Mutations in a minibinder against a fungal AF-9 homolog

The starting design was a 65-residue, three-helix minibinder modelled against one side of the fungal protein AF-9 homolog. All structures and changes in binding described here came from computation, not experiment.

Target sequence: MPAAASNKRVKNTRISRPFIIGSQAWNLDPATQTTPIPEGHTKGWRVYVKALDNGPDLSTWLKKVQFKLHMTYADPSRTVEAPPFQIQETGYGEFDIEMRLYFDSSSGEKAQYRSHRLRLEPYGSEEQQKAQKDANMVTSETCEIVEFNEPSHDFFAKMTAEDQFAHLQKKGGGAKGGRGAKGRGARIEYEGGREPTANLPDRGSEALPWSRELEKKMLDMLATAQKDMDVEIEREKKRAEDRQKRLQEIA

Starting binder sequence: MKVTKSNARRQGKLGAYRMIAKMNTENLTKEYFRKLMRRVFKEFPNIADVLDDIVDDVYDEYFGR

A model of the two together, with the target as the first chain:
Amino acid sequence: MPAAASNKRVKNTRISRPFIIGSQAWNLDPATQTTPIPEGHTKGWRVYVKALDNGPDLSTWLKKVQFKLHMTYADPSRTVEAPPFQIQETGYGEFDIEMRLYFDSSSGEKAQYRSHRLRLEPYGSEEQQKAQKDANMVTSETCEIVEFNEPSHDFFAKMTAEDQFAHLQKKGGGAKGGRGAKGRGARIEYEGGREPTANLPDRGSEALPWSRELEKKMLDMLATAQKDMDVEIEREKKRAEDRQKRLQEIA
Amino acid sequence: MKVTKSNARRQGKLGAYRMIAKMNTENLTKEYFRKLMRRVFKEFPNIADVLDDIVDDVYDEYFGR
């Protein structure tokens, strides 16, 4: 008897989807609130799981998110079953928010866990802190990735119906490098502040090593390596051409 | 910087994803991308152990498979 197509797994295949975990916080102003502020609470905040800017819809793989707040909150386990996957609250202290990610029910994939440190007070460099104070907004975001190993056929098909890298293509043309159609050869030059990635901390930690400092270092190393390899490849081509010419001369 | 063995694959894949998203990918081949990433991730031994699998996955997803 043939098995149903939905029961088959896509062998030797892994698929990944990037997303953003983050929080925003602001000082409460009682004059502008439409709901009572609990005694002692000075900050409003929200925590969320969202797509990259201009990135593919999370709903192709993410069904719901359970946010686990500090035990001092009423009903600290909060489940959001539809976009936007976020919780908004008030408070006065910083803590780790655990998130449990649930996937499409037909996938058979186990929930995965992530953790996010809620930031209420300005942080980072003096310039970054000033900007946060001036905006009355403390934003803390991390770019994350989920991976599925040998997913079911139907889940894989659902996730791959949309190109996850479409957000890297510049619309409207005019970009140098010739990228204007489906091809993915040359990536268009991105402008500062237009890259669809989460803000990075200045320095990493053991749990979250990715930082602005590390990325700058790695991009510098990438540029150098690419230049050096291009030079090496050209030299090898010339040597191979010279050897071929000499062999033909002897013959 | 230190990456534990328990999260090396996820962090390495995120790193490779961020690199390919910011590099010139014109005429990029899988073999060339592997060589680039080996040089870039040289200082992260836990990632280096699993790097070729990560790189192939990112390359295939970027170019449509």

Binder helix 1 lay across the target's strands, with L14 against target C143, E144 and I145. Binder M19 and helix 2 residues L36 and V40 covered a largely hydrophobic stretch of target helix, from M218 to M229. Helix 3 reached the target strand around S16. Each mutant was compared with the parent sequence, the best design at that point, and was carried forward only where stated.

1. R10F+L36E scored far below the parent sequence. No reliable complex was obtained. Binder R10 had formed a salt bridge with target E144, and L36 had rested against target L222, A225, Q226 and M229. Losing the ion pair and putting a carboxylate on a mostly nonpolar surface were both plausible causes.

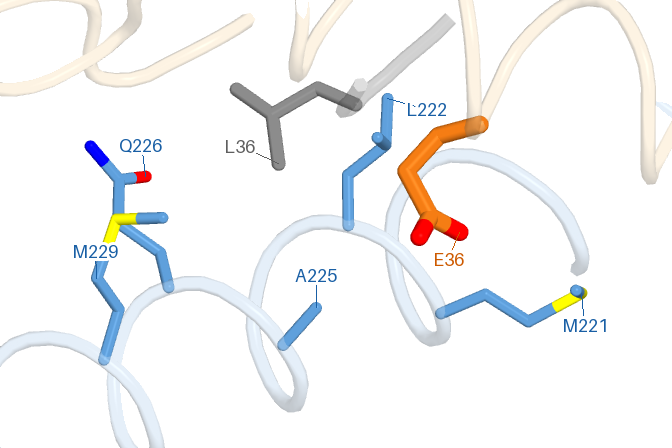
L36E beside target L222, A225, Q226 and M229, with the old side chain gray, the new one orange and target residues blue. In every panel, a dashed line is a polar contact in that particular model; only those that persist from model to model count as bonds in the text.

2. With Y17E+E61P, predicted affinity fell sharply. The binder could not be placed with confidence. Its Y17 had touched target P18 and F165, while E61 had hydrogen-bonded to target Q164 and the S16 backbone. Glutamate lacked the ring's packing surface, and proline may have distorted helix 3.

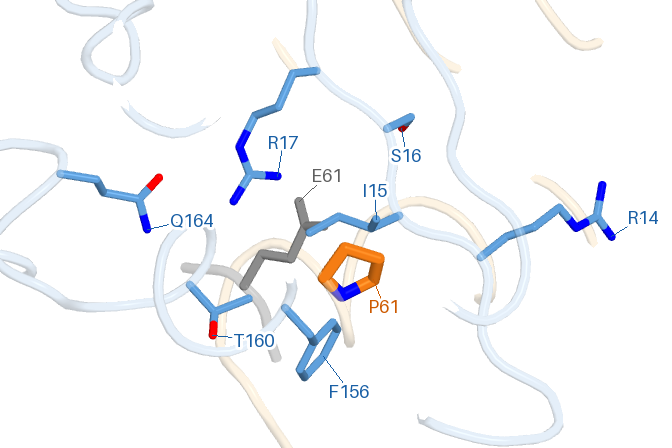
E61P near target I15, S16, R17 and Q164.

3. K35Q+L36F ranked lower. In helix 2, Q35 gave up the lysine's contact with target M229, and F36 met target M221, L222 and A225 but no longer Q226 or M229. The binder shifted, suggesting that a ring, although hydrophobic, fitted this site less well than leucine.

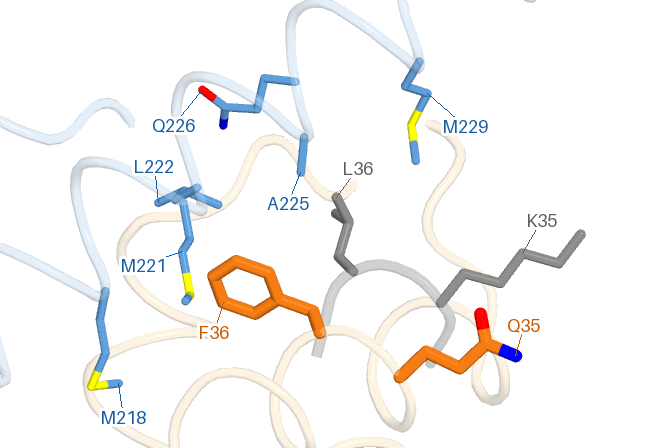
L36F and K35Q near target M221, L222, A225 and M229.

4. M19L+Y32K made the modelled interaction much stronger and became the parent sequence. Binder L19 kept methionine's partners, target M218, L219 and L222, with a less flexible side chain. Y32 had hydrogen-bonded to target D230 and the Q226 backbone, whereas K32 only grazed target M229 and D230. The binder repositioned, gaining hydrogen bonds to target C143 and R194. A better leucine fit or a favorable charge near D230 may have helped, but neither mutation was tested alone.

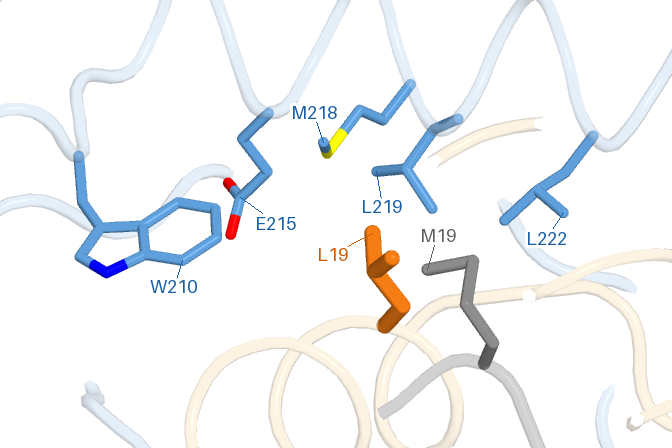
M19L among target M218, L219 and L222.

5. N24K+L36N+E43R was predicted to be strongly deleterious. Its placement was uncertain. Binder N24 had hydrogen-bonded to the target E191 backbone, and E43 had paired with target K217, which arginine would be expected to repel. Asparagine also brought a polar group to the hydrophobic site of binder L36.

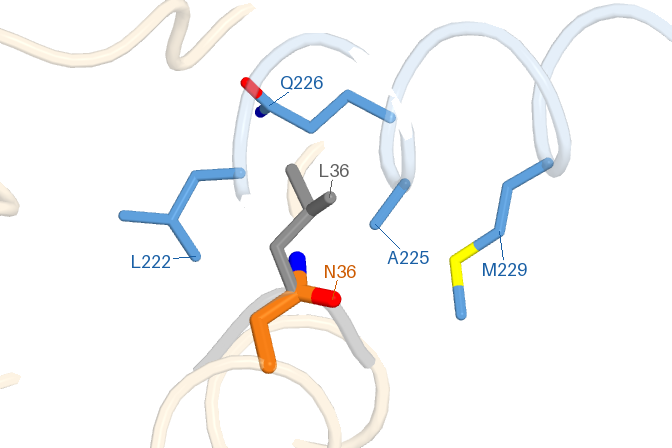
L36N facing target L222, A225, Q226 and M229.

6. Predicted affinity fell for K13N+Y17N+F63I. Binder K13 had touched target S16, Y17 had covered target P18 and I145, and F63 had met target R187. None of the smaller replacements held a lasting contact. In the shifted complex, binder L14 left target E144 and I145 for W210, suggesting that helix 1 had lost its seat on the strands.

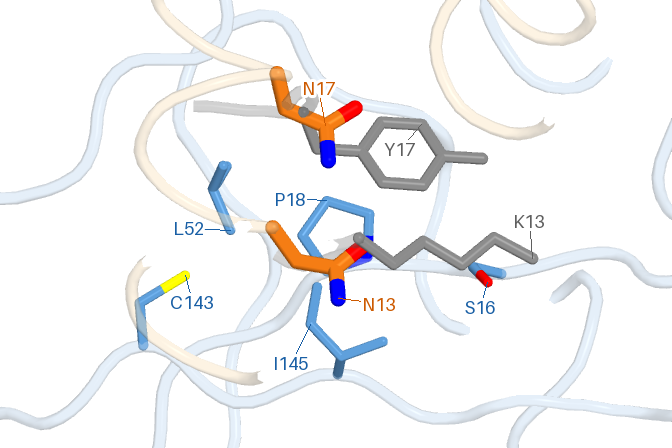
Y17N and K13N near target S16, P18 and I145.

7. R10V+K13D+M23V ranked far lower. No dependable model emerged. Valine relieved the like-charge pairing of binder R10 with target R114, but the mutations together made helix 1 more negative near target E144 and E147, a possible liability. V23 may also have been too short to reach target L222 as methionine had.

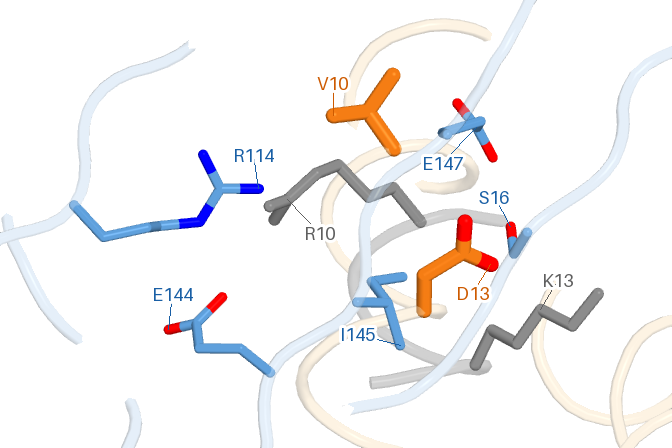
R10V and K13D, overlaid on the earlier design's pose, near target S16, R114, E144 and E147.

8. The modelled interaction became much weaker with L19N+N24Y+F63L. The binding mode was unresolved. Asparagine was probably a poor substitute for binder L19 among target M218, L219 and L222. However, the residues contacting target E191 and R187, binder N24 and F63, were replaced too.

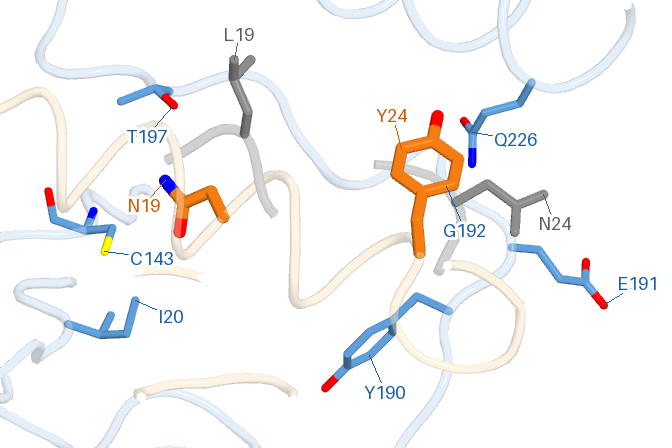
N24Y and L19N, overlaid on the earlier design's pose, with target Y190, E191, T197 and Q226.

9. L28F+Y59L scored below the parent sequence. Neither original residue had consistently touched the target. Binder F28 now reached target Q226 from its loop, while L59 remained unengaged. The binder moved and its L14 and Y17 left target E144 and P18, but other contacts formed, so the cause was unclear.

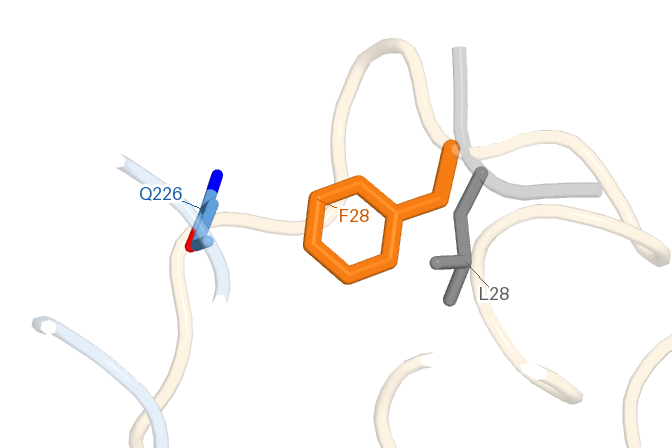
L28F beside target Q226, with the old binder overlaid on the new pose.

10. E26Q+L28G lowered predicted affinity greatly. The complex could not be modelled reliably. Binder E26 had bonded to target Y190 through the main chain, which glutamine could also do, and L28 had made no persistent contact. The contacts thus offered little explanation, though glycine may have loosened the loop.

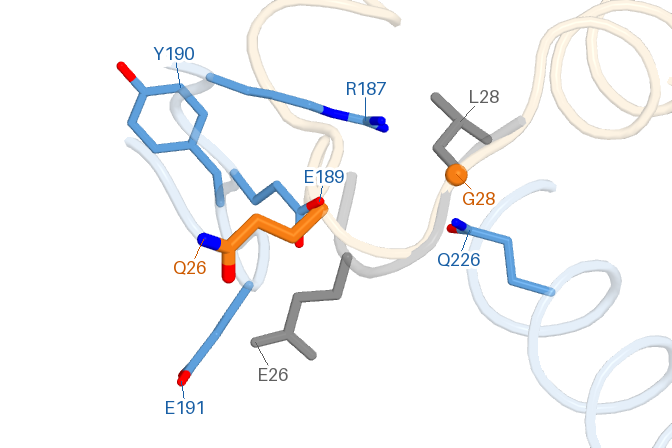
E26Q and L28G, overlaid on the earlier design's pose, near target E189, Y190 and E191.

11. A21I+N24S+E26K was predicted to be beneficial and became the parent sequence. At the end of helix 1, A21 had contacted target L52 and R194; the larger I21 instead reached target L168, P196 and T197. Binder S24 kept the backbone hydrogen bond to target Q226 but lost E191, and K26 released target Y190. The added nonpolar packing may have contributed, as may a new main-chain bond from binder M1 to target E206.

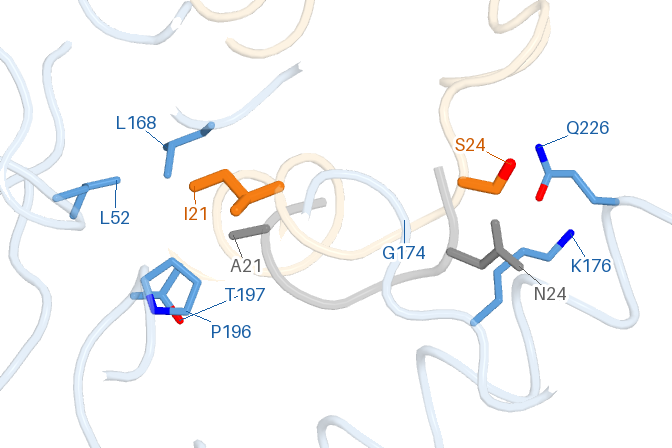
A21I and N24S with target L168, P196, T197 and Q226.

12. I20L+I21S ranked lower. Binder position 20 stayed off the target with either side chain, while S21 exchanged target L168, P196 and T197 for L52 and C143. The binder's N-terminus also lost its bonds to target E206. These losses, or altered packing within the binder, could have accounted for the decline.

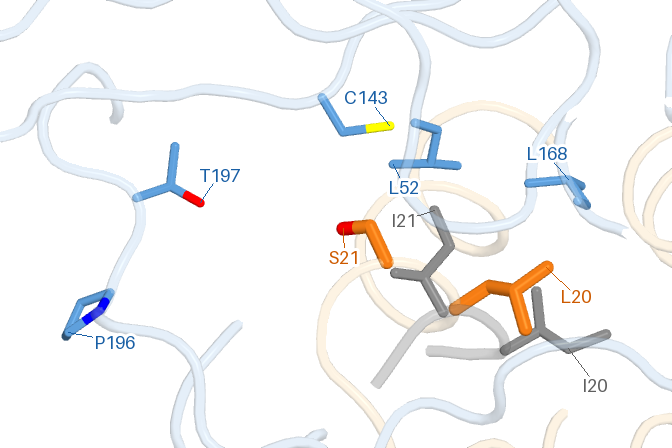
I21S and I20L near target L52, C143, L168 and P196.

13. Predicted affinity rose with I21S+E61S, which became the parent sequence. Binder S21 now lay against target L52 and D53, its backbone bonded to target N54. In helix 3, S61 retained glutamate's hydrogen bond to the target S16 backbone and added one to target R17. Binder Y17 also gained hydrogen bonds to target S16. Since I21S appeared in mutant 12 too, the accompanying mutation seemed to matter, with serine at 61 perhaps allowing a closer fit to the strand.

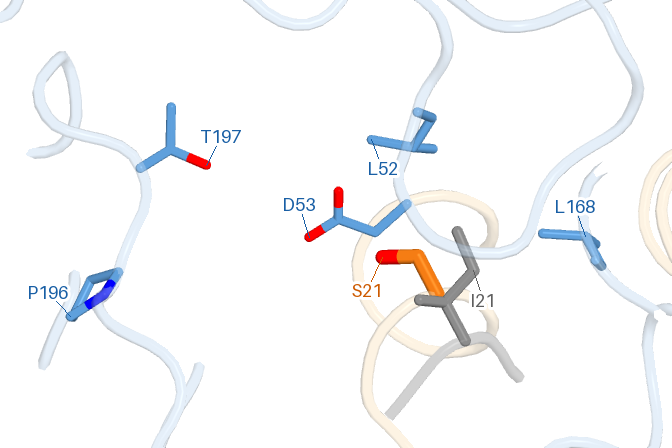
I21S with target L52, D53, L168, P196 and T197.

14. M1G+R18E scored far below the parent sequence. Binder G1 lost the main-chain bond to target A207. R18 had rested against target C143, whereas E18 hydrogen-bonded to target T197 and sat close to target E215. Repulsion between the two glutamates was a likely contributor.

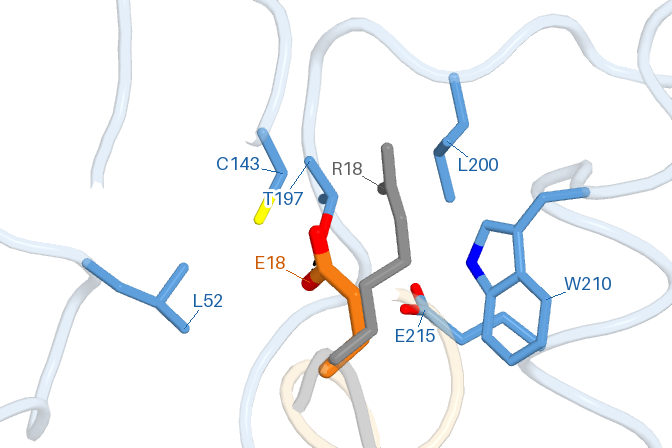
R18E near target C143, T197 and E215.

15. S21Y+L36T+I47V weakened the modelled interaction. Binder Y21 left the target loop at L52 to N54 for target I20, E141 and R194. T36 kept only target L222, and V47 no longer reached target W210. The two shortened side chains may have lost more packing than tyrosine supplied.

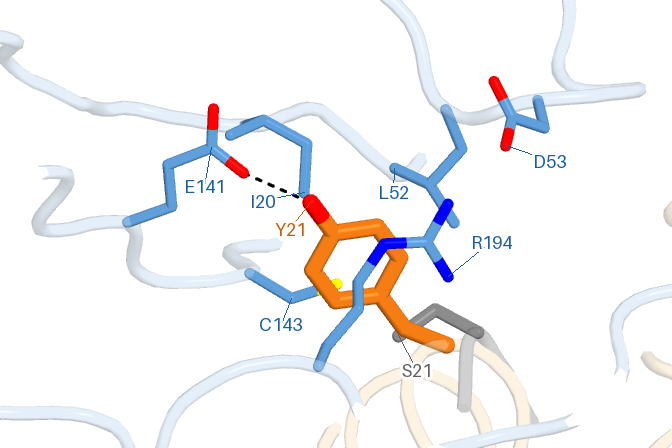
S21Y among target I20, L52, E141 and R194.

16. For L14Y+F41A+I47W, predicted affinity dropped steeply. Binder Y14 kept target C143 but lost E144 and I145. A41 abandoned phenylalanine's contacts with target W210 and M218, and W47 met target M218 instead of W210. Larger rings at 14 and 47 apparently did not make up for the packing lost.

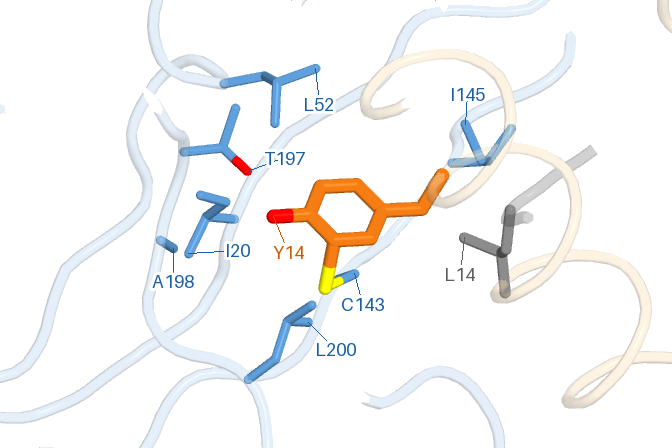
L14Y near target L52, C143 and I145.

17. S21A+S24D+N27D ranked much lower. Binder A21 still touched target L52 but lost D53, and its backbone bond moved from target N54 to Y190. D24 kept the backbone bond to target Q226, and position 27 remained out of contact. These modest changes did not explain so large a fall, though added negative charge near acidic target loops may have mattered.

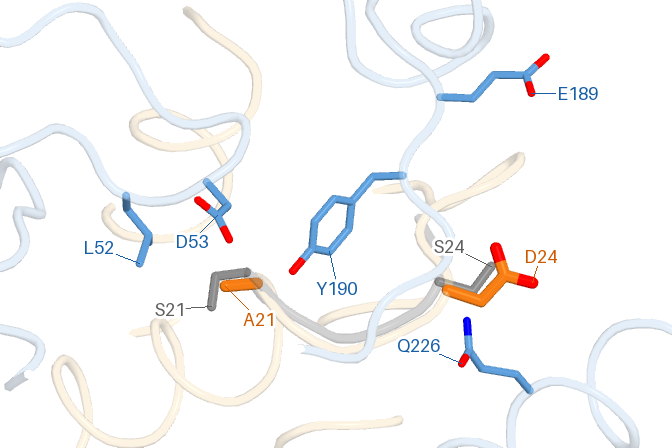
S21A and S24D near target L52, D53, Y190 and Q226.

18. R10K+K22H was predicted to be highly deleterious. Binder K10 preserved the salt bridge to target E144 and added contact with I145. H22 kept only target L219, losing lysine's salt bridge to target E215 and hydrogen bond to the E195 backbone. This pointed to the shorter, mostly neutral histidine as the likelier cause.

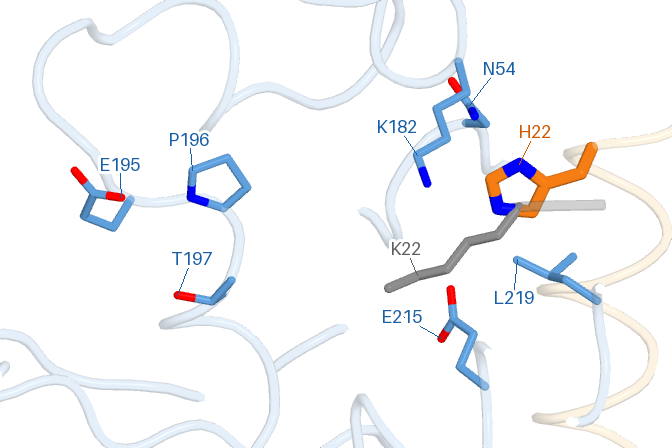
K22H near target E195, E215 and L219.

The best design was mutant 13, which carried M19L+A21S+N24S+E26K+Y32K+E61S. It scored far above the starting design, and its interface was modelled with confidence.

Final binder sequence: MKVTKSNARRQGKLGAYRLISKMSTKNLTKEKFRKLMRRVFKEFPNIADVLDDIVDDVYDSYFGR

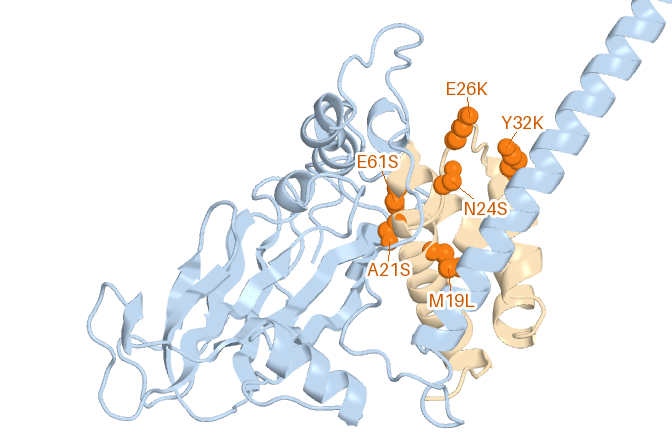
The final complex, with the target pale blue, the binder pale orange and side chains differing from the start as orange spheres.

Because mutations came in groups, preferences at single positions were inferred. The predictions favored a hydrophobic core of binder L19, L36, V40, F41, F44 and I47 against target W210 and the helix from L214 to M229. Every mutant replacing L36, whether with a charged, polar or aromatic residue, ranked lower. On the target strands, they favored binder L14 over target C143 to I145 and Y17 for both packing and hydrogen bonding.

Around this core, the predictions favored basic residues at binder positions 10, 13, 22 and 32, facing target E144, E147, E215 and D230, along with arginine at 18. Serine at 61 suited the target strand at S16 and R17, while the preference at 21 depended on context. They argued against new acidic residues in helix 1 or the following loop, polar or shortened side chains in the core, and probably proline in helix 3.